# Tuning an antibody against a bacterial multi-ubiquitin domain-containing protein

The target, from a bacterial multi-ubiquitin domain-containing protein: MSKPEQKFKIMIDQKPFEVEEQFITGAQIKTKVGAPANYGVWLKVSGPNQDKEIADNEQVDLAQPGREHFFTGAKTTTEG

The starting antibody Fv, with heavy (HC) and light (LC) chains each numbered sequentially: VH: QVQLQESGPGLVKPSETLSLTCTVSGFSISSNNWHWVRQAPGKGLEWLGVITSEGNTIYNTPFTSRLTISVDTSKNQFSLKLSSVTAADTAVYYCARGDLGKFAHWGQGTLVTVSS VL: EIVLTQSPDFQSVTPKEKVTITCRASQSVLKFLHWYQQKPDQSPKLLIKHASTLLSGIPSRFSGSGSGTDFTLTINSLEAEDAATYYCQQSFMPPLTFGQGTKLEIK

Predicted structure:
């Protein structure tokens, strides 16, 4: 049997992307948008919790709910 | 149906700029990342770099000072410029569609020879 | 940079025999390791994605295994048309890198 192609729609830095893979890593998110290697990646989390940092080798299961919005940015000083 | 096609001069003089264009058909260029890969005669494959439809680029380290990859979404094309070429840049140049960094769609490749 | 080292560089093989090609990564690439076949004067052809997933239209005699740093491409019962150069390639992180290639010839 042929495998159906499954597409996942995600937002990275407020822009939409299609991903044909269930699992994506932090490094792959940066490559997808062309972000510098030294940038961090965060998954936006609803509610009072901090956004979750996604490490370069950390896989995110795009089939799970709440895995649709990411952002990248420099890992420099964060001001409170 | 042809989906990626490289075009450009097949002969470039040393110290000049190698310039190639990849025309994409059957797919929107804005939906994927686009890569250049080359292969010197009798040698292995070498990744050069990638561009998104929004113009963000990542280049392989040896090429950061000489390589420019650009995209023209209105023409569904992306391009390669490699400056200051030497005989070591003689290769078949491929454009390829990226799918999270893997390549199921390639152009036919075009040989560029760097010679006086 | 993640270096991929293939073994062997070259192998001359009798038809119908089993062929095994290895790819070793200098650091873990998880399962983001892919195999390509390239025949003379042709573009590379993706055979296997994510270490073990066979692409549509690729004969079932091809299979892949491994994760992390050690990967294997197997051709079970070699056919004459399988004479080619085979490359592994990682997509875990830039720069994207290829193995040096393994050339298979038919005896």
């Amino acid at each position: 049997m042929s495998k159906p192609e499954q597409k996942f729609k995600i937002m990275i830095d407020q822009k939409p992307f299609e991903v044909e893979e269930q699992f994506i890593t932090g490094a792959q998110i940066k490559t997808k948008v062309g972000a510098p290697a030294n940038y961090g990646v965060w998954l936006k989390v609803s509610g009072p919790n901090q956004d979750k940092e996604i490490a370069d080798n950390e896989q995110v299961d795009l089939a799970q709910p709440g895995r649709e919005h990411f952002f990248t940015g420099a890992k420099t000083t964060t001001e409170g | 149906q042809v989906q990626l096609q490289e075009s450009g001069p097949g002969l470039v003089k040393p110290s000049e700029t190698l310039s190639l264009t990849c025309t994409v058909s059957g797919f929107s260029i804005s939906s994927n990342n686009w890569h250049w890969v080359r292969q010197a005669p009798g040698k292995g494959l070498e990744w050069l770099g990638v561009i998104t439809s929004e113009g963000n680029t990542i280049y392989n380290t040896p090429f950061t000072s000489r390589l420019t990859i650009s995209v023209d979404t209105s023409k569904n094309q992306f391009s390669l410029k490699l400056s200051s070429v030497t005989a070591a840049d003689t290769a078949v140049y491929y454009c390829a569609r990226g799918d999270l960094g893997k390549f199921a769609h390639w152009g036919q490749g075009t040989l560029v020879t760097v010679s006086s | 940079e993640i270096v991929l080292t293939q073994s062997p560089d070259f192998q001359s093989v009798t038809p119908k025999e089993k062929v095994t090609i290895t790819c070793r990564a200098s650091q873990s690439v998880l399962k983001f390791l892919h195999w390509y076949q390239q025949k003379p004067d042709q573009s590379p052809k993706l055979l296997i994605k994510h270490a073990s997933t066979l692409l549509s239209g690729i004969p079932s005699r091809f299979s892949g295994s491994g994760s992390g740093t050690d990967f294997t491409l197997t051709i079970n019962s070699l056919e004459a048309e399988d004479a080619a150069t085979y490359y592994c390639q990682q997509s875990f992180m830039p720069p994207l890198t290829f193995g040096q290639g393994t050339k298979l010839e038919i005896k």

All structures and binding effects here come from calculation, not experiment.

## The target's helix and neighboring strands

Trial 1 makes LC Met93Ala in CDR-L3, where the methionine rests against Ala27 of the target's helix. Predicted binding is much weaker, so the starting design remains the baseline, the best design so far. The variant cannot be placed reliably on the target. Alanine is probably too short to cover the nonpolar patch that methionine reaches.

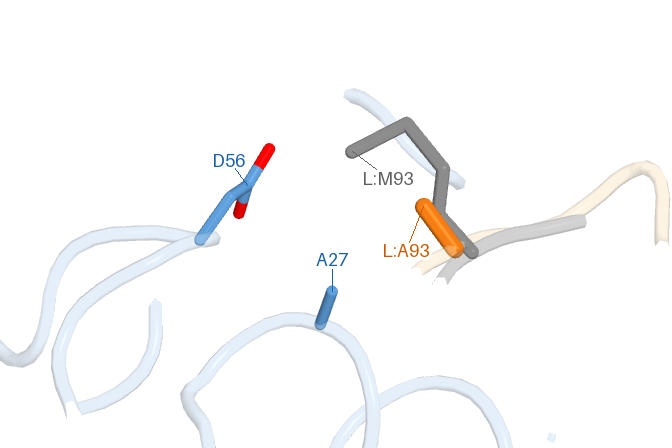
LC Met93Ala is shown near target Ala27 and Asp56, with the old side chain gray, the new one orange and target residues blue. Throughout, dashed lines are the polar contacts of just the one model drawn; the text goes by what most predictions agree on, which may be fewer bonds.

Trial 2, HC Ile58Asn, changes a CDR-H2 residue that lies against target Thr31 and Gly34. The calculation strongly disfavors it and finds no dependable binding orientation. A likely reason is that the polar amide is costly to remove from water and replaces isoleucine's hydrophobic packing poorly.

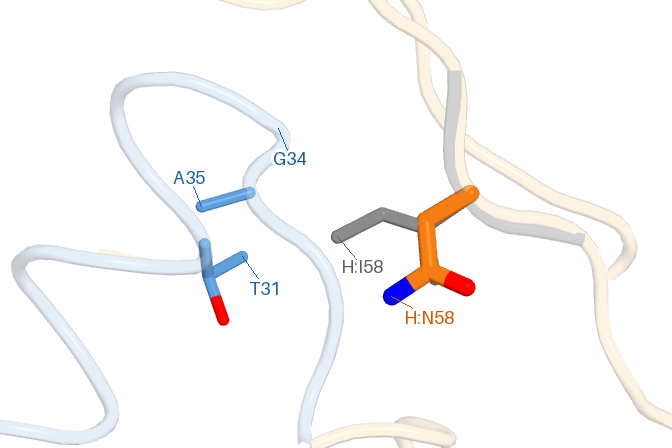
HC Ile58Asn is overlaid on the earlier design's pose, beside target Thr31, Gly34 and Ala35.

Trial 3 is HC Leu100Met in CDR-H3, where leucine touches target Val19, Glu21 and Ile24. Computed binding goes up, and this variant becomes the baseline. Methionine keeps those contacts and also reaches Gln28 and Lys32 on the target's helix. Its longer, unbranched side chain seems able to bridge strands and helix while staying hydrophobic.

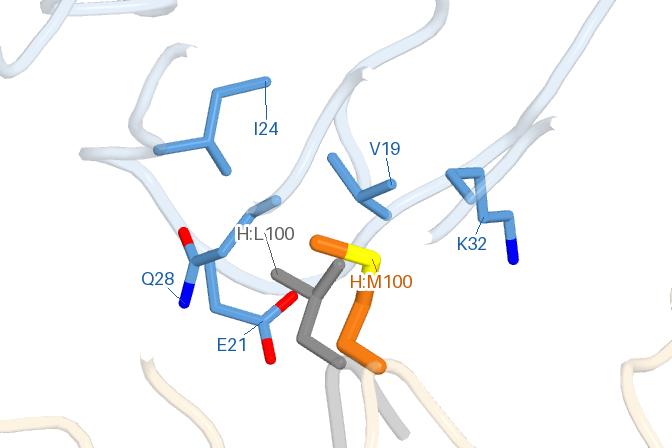
HC Leu100Met sits among target Val19, Glu21, Ile24, Gln28 and Lys32.

Trial 4, LC Phe32Tyr, adds a hydroxyl to a CDR-L1 ring that contacts target Thr25 and Gln28. Predicted binding is weaker, and the baseline keeps phenylalanine. Tyrosine preserves the packing and gains a hydrogen bond to target Gln59, so the contacts do not explain the loss. In general, a new hydrogen bond must repay the cost of stripping water from both partners.

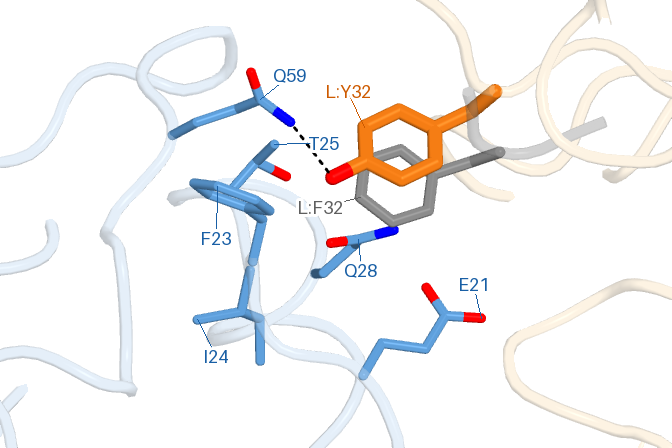
LC Phe32Tyr appears with target residues including Thr25, Gln28 and Gln59.

## Around target Lys15 and the end of the helix

Trial 5 combines HC Glu54Asp + LC Phe32Met. The glutamate, in CDR-H2, lies against target Lys15 and forms a salt bridge with it, while the phenylalanine covers target Thr25 and Gln28. The pair is predicted to destabilize the complex greatly, and no trustworthy structure emerges. Shortening the acid or losing the flat ring could each hurt, but their effects cannot be separated.

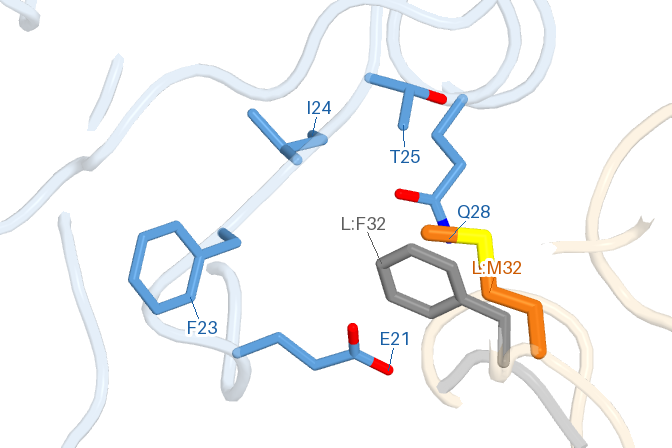
LC Phe32Met is drawn with target Glu21, Phe23, Ile24, Thr25 and Gln28.

Trial 6 makes HC Glu54Ile alone, again changing the salt-bridge partner of target Lys15. Computed binding is essentially unchanged, and the mutation is not kept. Isoleucine still touches target Lys15 and adds target Phe17 and Val33, but the salt bridge is gone, as is a hydrogen bond from HC Asn33 to the backbone of target Lys32. The added nonpolar packing may roughly offset these polar losses.

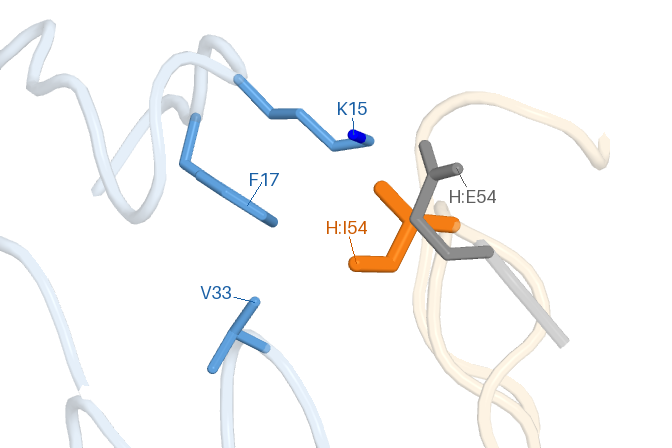
HC Glu54Ile is shown beside target Lys15, Phe17 and Val33.

Trial 7 pairs HC Asn33Glu + LC Leu30Met. The asparagine, in CDR-H1, hydrogen-bonds to the backbone of target Lys32, and the leucine touches target Gln59. The calculation disfavors the pair. Glutamate only grazes target Lys32, while methionine spreads over target Thr25, Asn57 and Gln59. HC Glu54 gains contact with target Phe17, but HC Thr52 and HC Asn56 lose their packing against target Val33 and Gly34. Losses at the helix end may outweigh the gains, though neither mutation can be blamed individually.

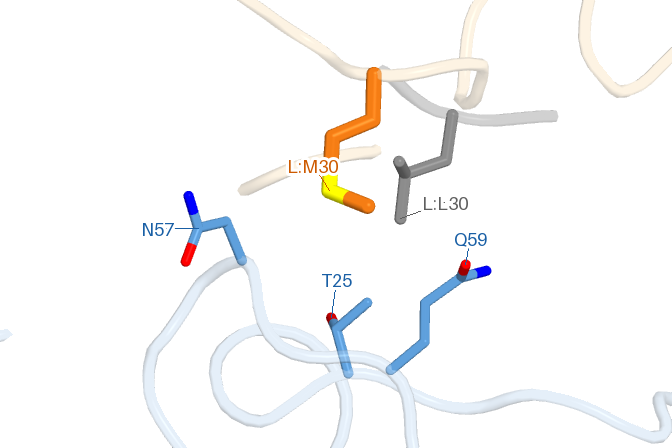
LC Leu30Met appears near target Thr25, Asn57 and Gln59.

Trial 8, HC Asn56Asp, alters a CDR-H2 residue that hydrogen-bonds to the backbone of target Val33 and touches target Gly34. Computed binding drops sharply, leaving the bound arrangement uncertain. Aspartate has nearly the same shape as asparagine but is charged and lacks its donor group, which suggests that this site needs a hydrogen-bond donor.

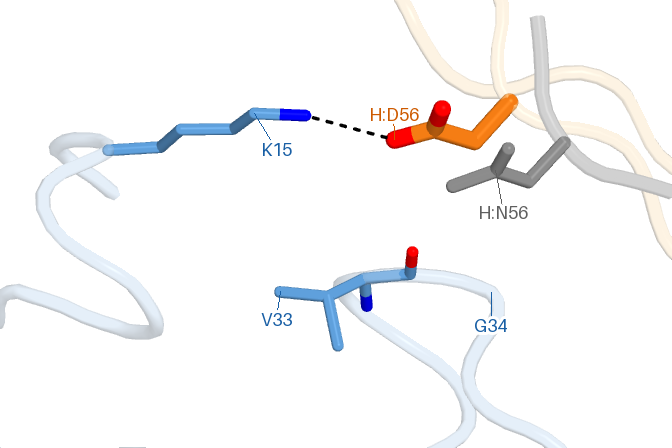
HC Asn56Asp is drawn with target Lys15, Val33 and Gly34.

## The target's acidic loops and Thr25

Trial 9 makes HC Ser53Leu + LC His50Ser. The serine has no consistent target contact, whereas the histidine, in CDR-L2, both packs against and hydrogen-bonds to target Glu21. Predicted binding is weaker. The new leucine finds no lasting partner, and the new serine scarcely reaches target Glu21. Losing the histidine's contacts is a plausible cause, although the trial does not isolate it.

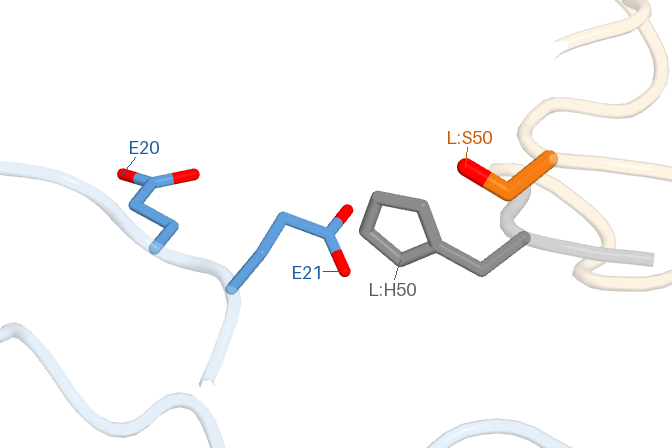
LC His50Ser is shown near target Glu20 and Glu21.

Trial 10 combines HC Glu54Ile + LC Phe92Leu. In the baseline, the glutamate pairs with target Lys15 and the CDR-L3 phenylalanine lies against target Thr25 and Asn57. The combination is predicted to stabilize the complex, and both mutations join HC Leu100Met in the baseline.

Isoleucine again touches target Lys15, Phe17 and Val33, while leucine retains only target Thr25. The HC Asn33 hydrogen bond disappears, along with packing by HC Thr52 and HC Asn56. Since HC Glu54Ile alone is neutral, LC Phe92Leu appears to make the difference, at least in its company. A smaller side chain may fit more comfortably, but the contacts offer no clear explanation.

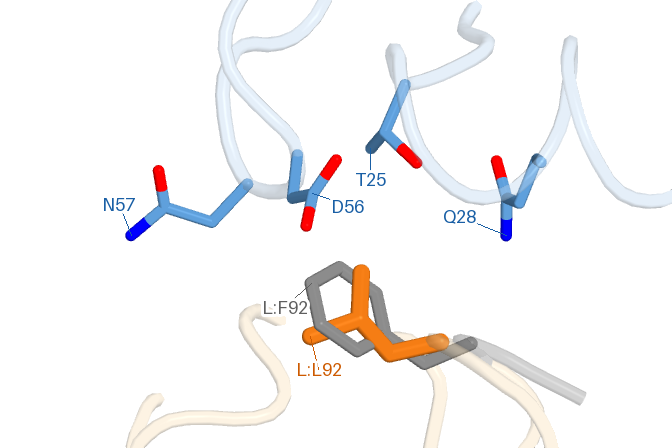
LC Phe92Leu appears with target Thr25, Gln28, Asp56 and Asn57.

Trial 11, LC Leu92Val, further shortens the side chain resting on target Thr25. Computed binding goes down, so leucine stays. Valine merely brushes target Thr25, Ala27 and Gln28, although HC Asn56 regains contact with target Gly34. Valine probably lacks the reach to pack firmly here.

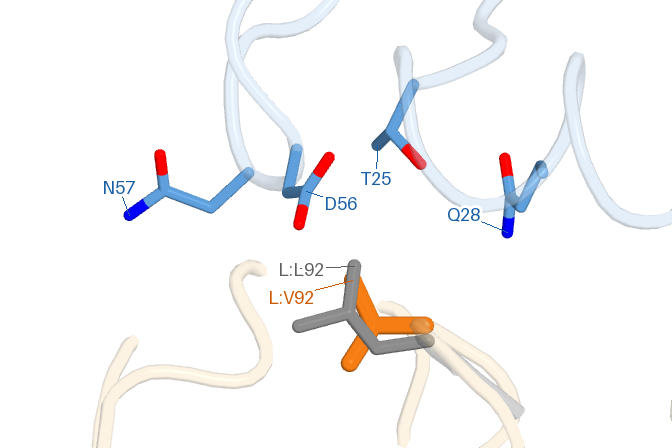
LC Leu92Val is drawn beside target Thr25, Gln28, Asp56 and Asn57.

Trial 12 is HC Ile58His + HC Asp99Lys. The isoleucine touches target Thr31, and the CDR-H3 aspartate sits near the like charges of target Glu20 and Glu21. The pair is heavily disfavored by the calculation, which cannot settle on a bound structure. Reversing the charge looks attractive electrostatically, but any benefit could be masked by the loss of isoleucine, whose replacement is also costly in trial 2. The lysine's own effect remains unknown.

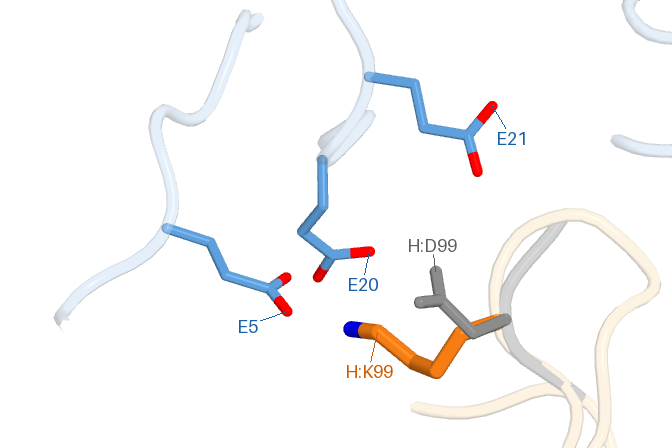
HC Asp99Lys is overlaid on the earlier design's pose, near target Glu5, Glu20 and Glu21.

## From target Gln59 across to the helix

Trial 13 applies LC Phe32Tyr to the current baseline, where phenylalanine touches target Thr25, Gln28 and Gln59. Predicted binding is stronger, and the mutation is carried forward. Tyrosine lies against target Thr25 and Gln28 and hydrogen-bonds to target Gln59, while HC Met100 loses contact with target Lys32.

The tyrosine makes the same contacts as in trial 4, so they cannot explain the reversal. The baseline now carries HC Ile54 and LC Leu92, and because that leucine also touches target Thr25, it may let the ring settle differently.

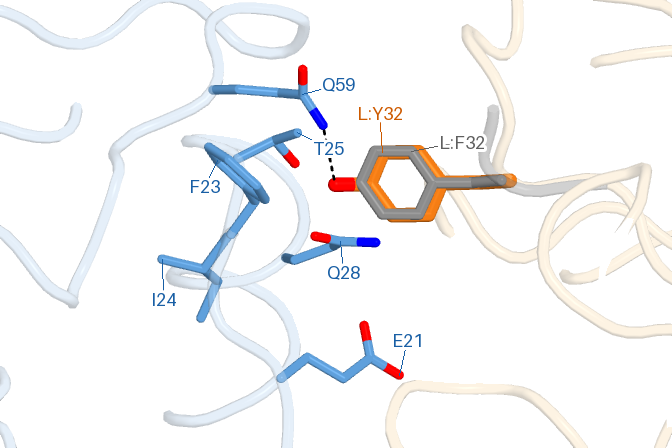
LC Phe32Tyr is shown among target residues including Ile24, Thr25, Gln28 and Gln59.

Trial 14 joins HC Ser53Leu + HC Met100Arg. The serine lightly touches target Phe17, and the methionine nestles among target Val19, Glu21, Ile24 and Gln28. Computed binding falls steeply, with no reliable model of the complex. Arginine's charge may be poorly accommodated by the nonpolar residues despite the nearby glutamate. However, HC Ser53Leu is also present in trial 9 and could contribute to both losses.

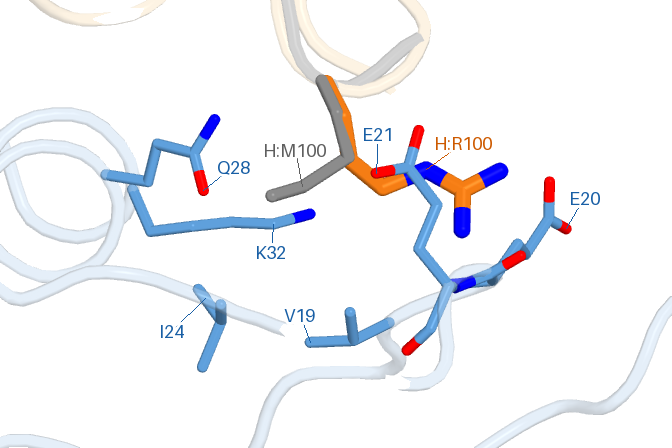
HC Met100Arg is overlaid on the earlier design's pose, with target Val19, Glu20, Glu21, Ile24, Gln28 and Lys32.

Trial 15, LC Leu30Tyr, replaces the CDR-L1 leucine that rests on target Gln59. Predicted binding is far weaker, and the antibody's placement becomes uncertain. The rigid aromatic ring may be too bulky for this spot.

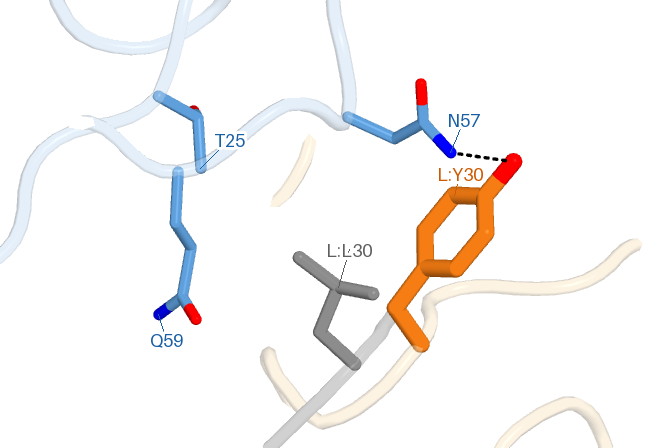
LC Leu30Tyr appears beside target Thr25, Asn57 and Gln59.

Trial 16 makes HC Thr52Gln in CDR-H2, where threonine only skims target Thr31, Lys32 and Gly34. The mutation is predicted to destabilize the complex severely and is dropped. Glutamine packs against target Thr31 and hydrogen-bonds to the backbone of target Thr31 and Lys32. Meanwhile, HC Ile54 loses target Lys15, HC Asn56 loses its bond to target Val33, and HC Ile58 loses target Thr31. The longer side chain seems to gain its contacts by pushing the rest of the loop away.

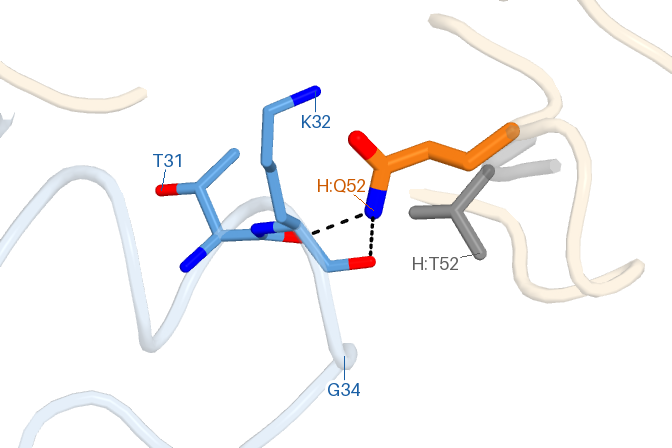
HC Thr52Gln is drawn with target Thr31, Lys32 and Gly34.

## The whole interface

The best design comes from trial 13 and carries HC Glu54Ile + HC Leu100Met + LC Phe32Tyr + LC Phe92Leu. Its predicted binding is much stronger than that of the starting design, and its interface is modelled with moderate confidence.

Its sequence: VH: QVQLQESGPGLVKPSETLSLTCTVSGFSISSNNWHWVRQAPGKGLEWLGVITSIGNTIYNTPFTSRLTISVDTSKNQFSLKLSSVTAADTAVYYCARGDMGKFAHWGQGTLVTVSS VL: EIVLTQSPDFQSVTPKEKVTITCRASQSVLKYLHWYQQKPDQSPKLLIKHASTLLSGIPSRFSGSGSGTDFTLTINSLEAEDAATYYCQQSLMPPLTFGQGTKLEIK

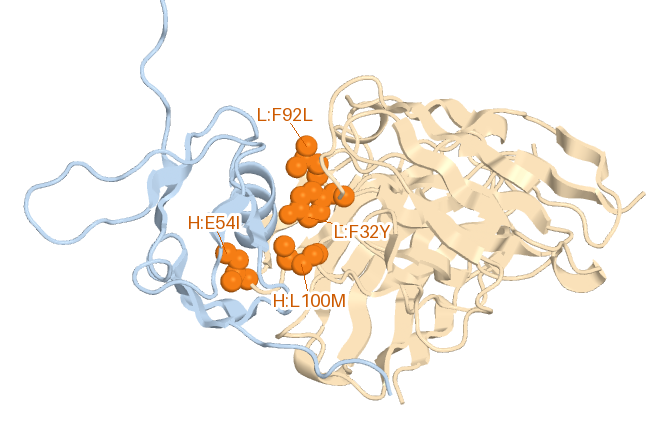
The final complex shows the target in pale blue and the binder in pale orange, with side chains that differ from the start as orange spheres.

The predictions favor nonpolar side chains of well-matched size along the target's helix and strands. These include a flexible methionine at HC 100 against target Val19, Ile24 and Gln28, isoleucine at HC 58 against target Thr31, and methionine at LC 93 against target Ala27. Near target Thr25, leucine at LC 92 is favored over phenylalanine or valine. HC 54 accepts either glutamate or isoleucine beside target Lys15.

The favored design also keeps specific polar contacts: HC Asn56 bonds to the backbone of target Val33, while LC His50 and the untested HC Lys102 engage target Glu21. Tyrosine at LC 32 bonds to target Gln59, but is favored only once HC Ile54 and LC Leu92 are present, so a mutation's value can depend on its background.

The calculations argue against trimming LC 93, making HC 58 polar, putting an acid at HC 56, or introducing tyrosine at LC 30 or glutamine at HC 52. Arginine at HC 100 is suspect, though tested only in a pair. On this target, they favor side chains that fit without displacing their neighbors over those that simply add hydrogen bonds.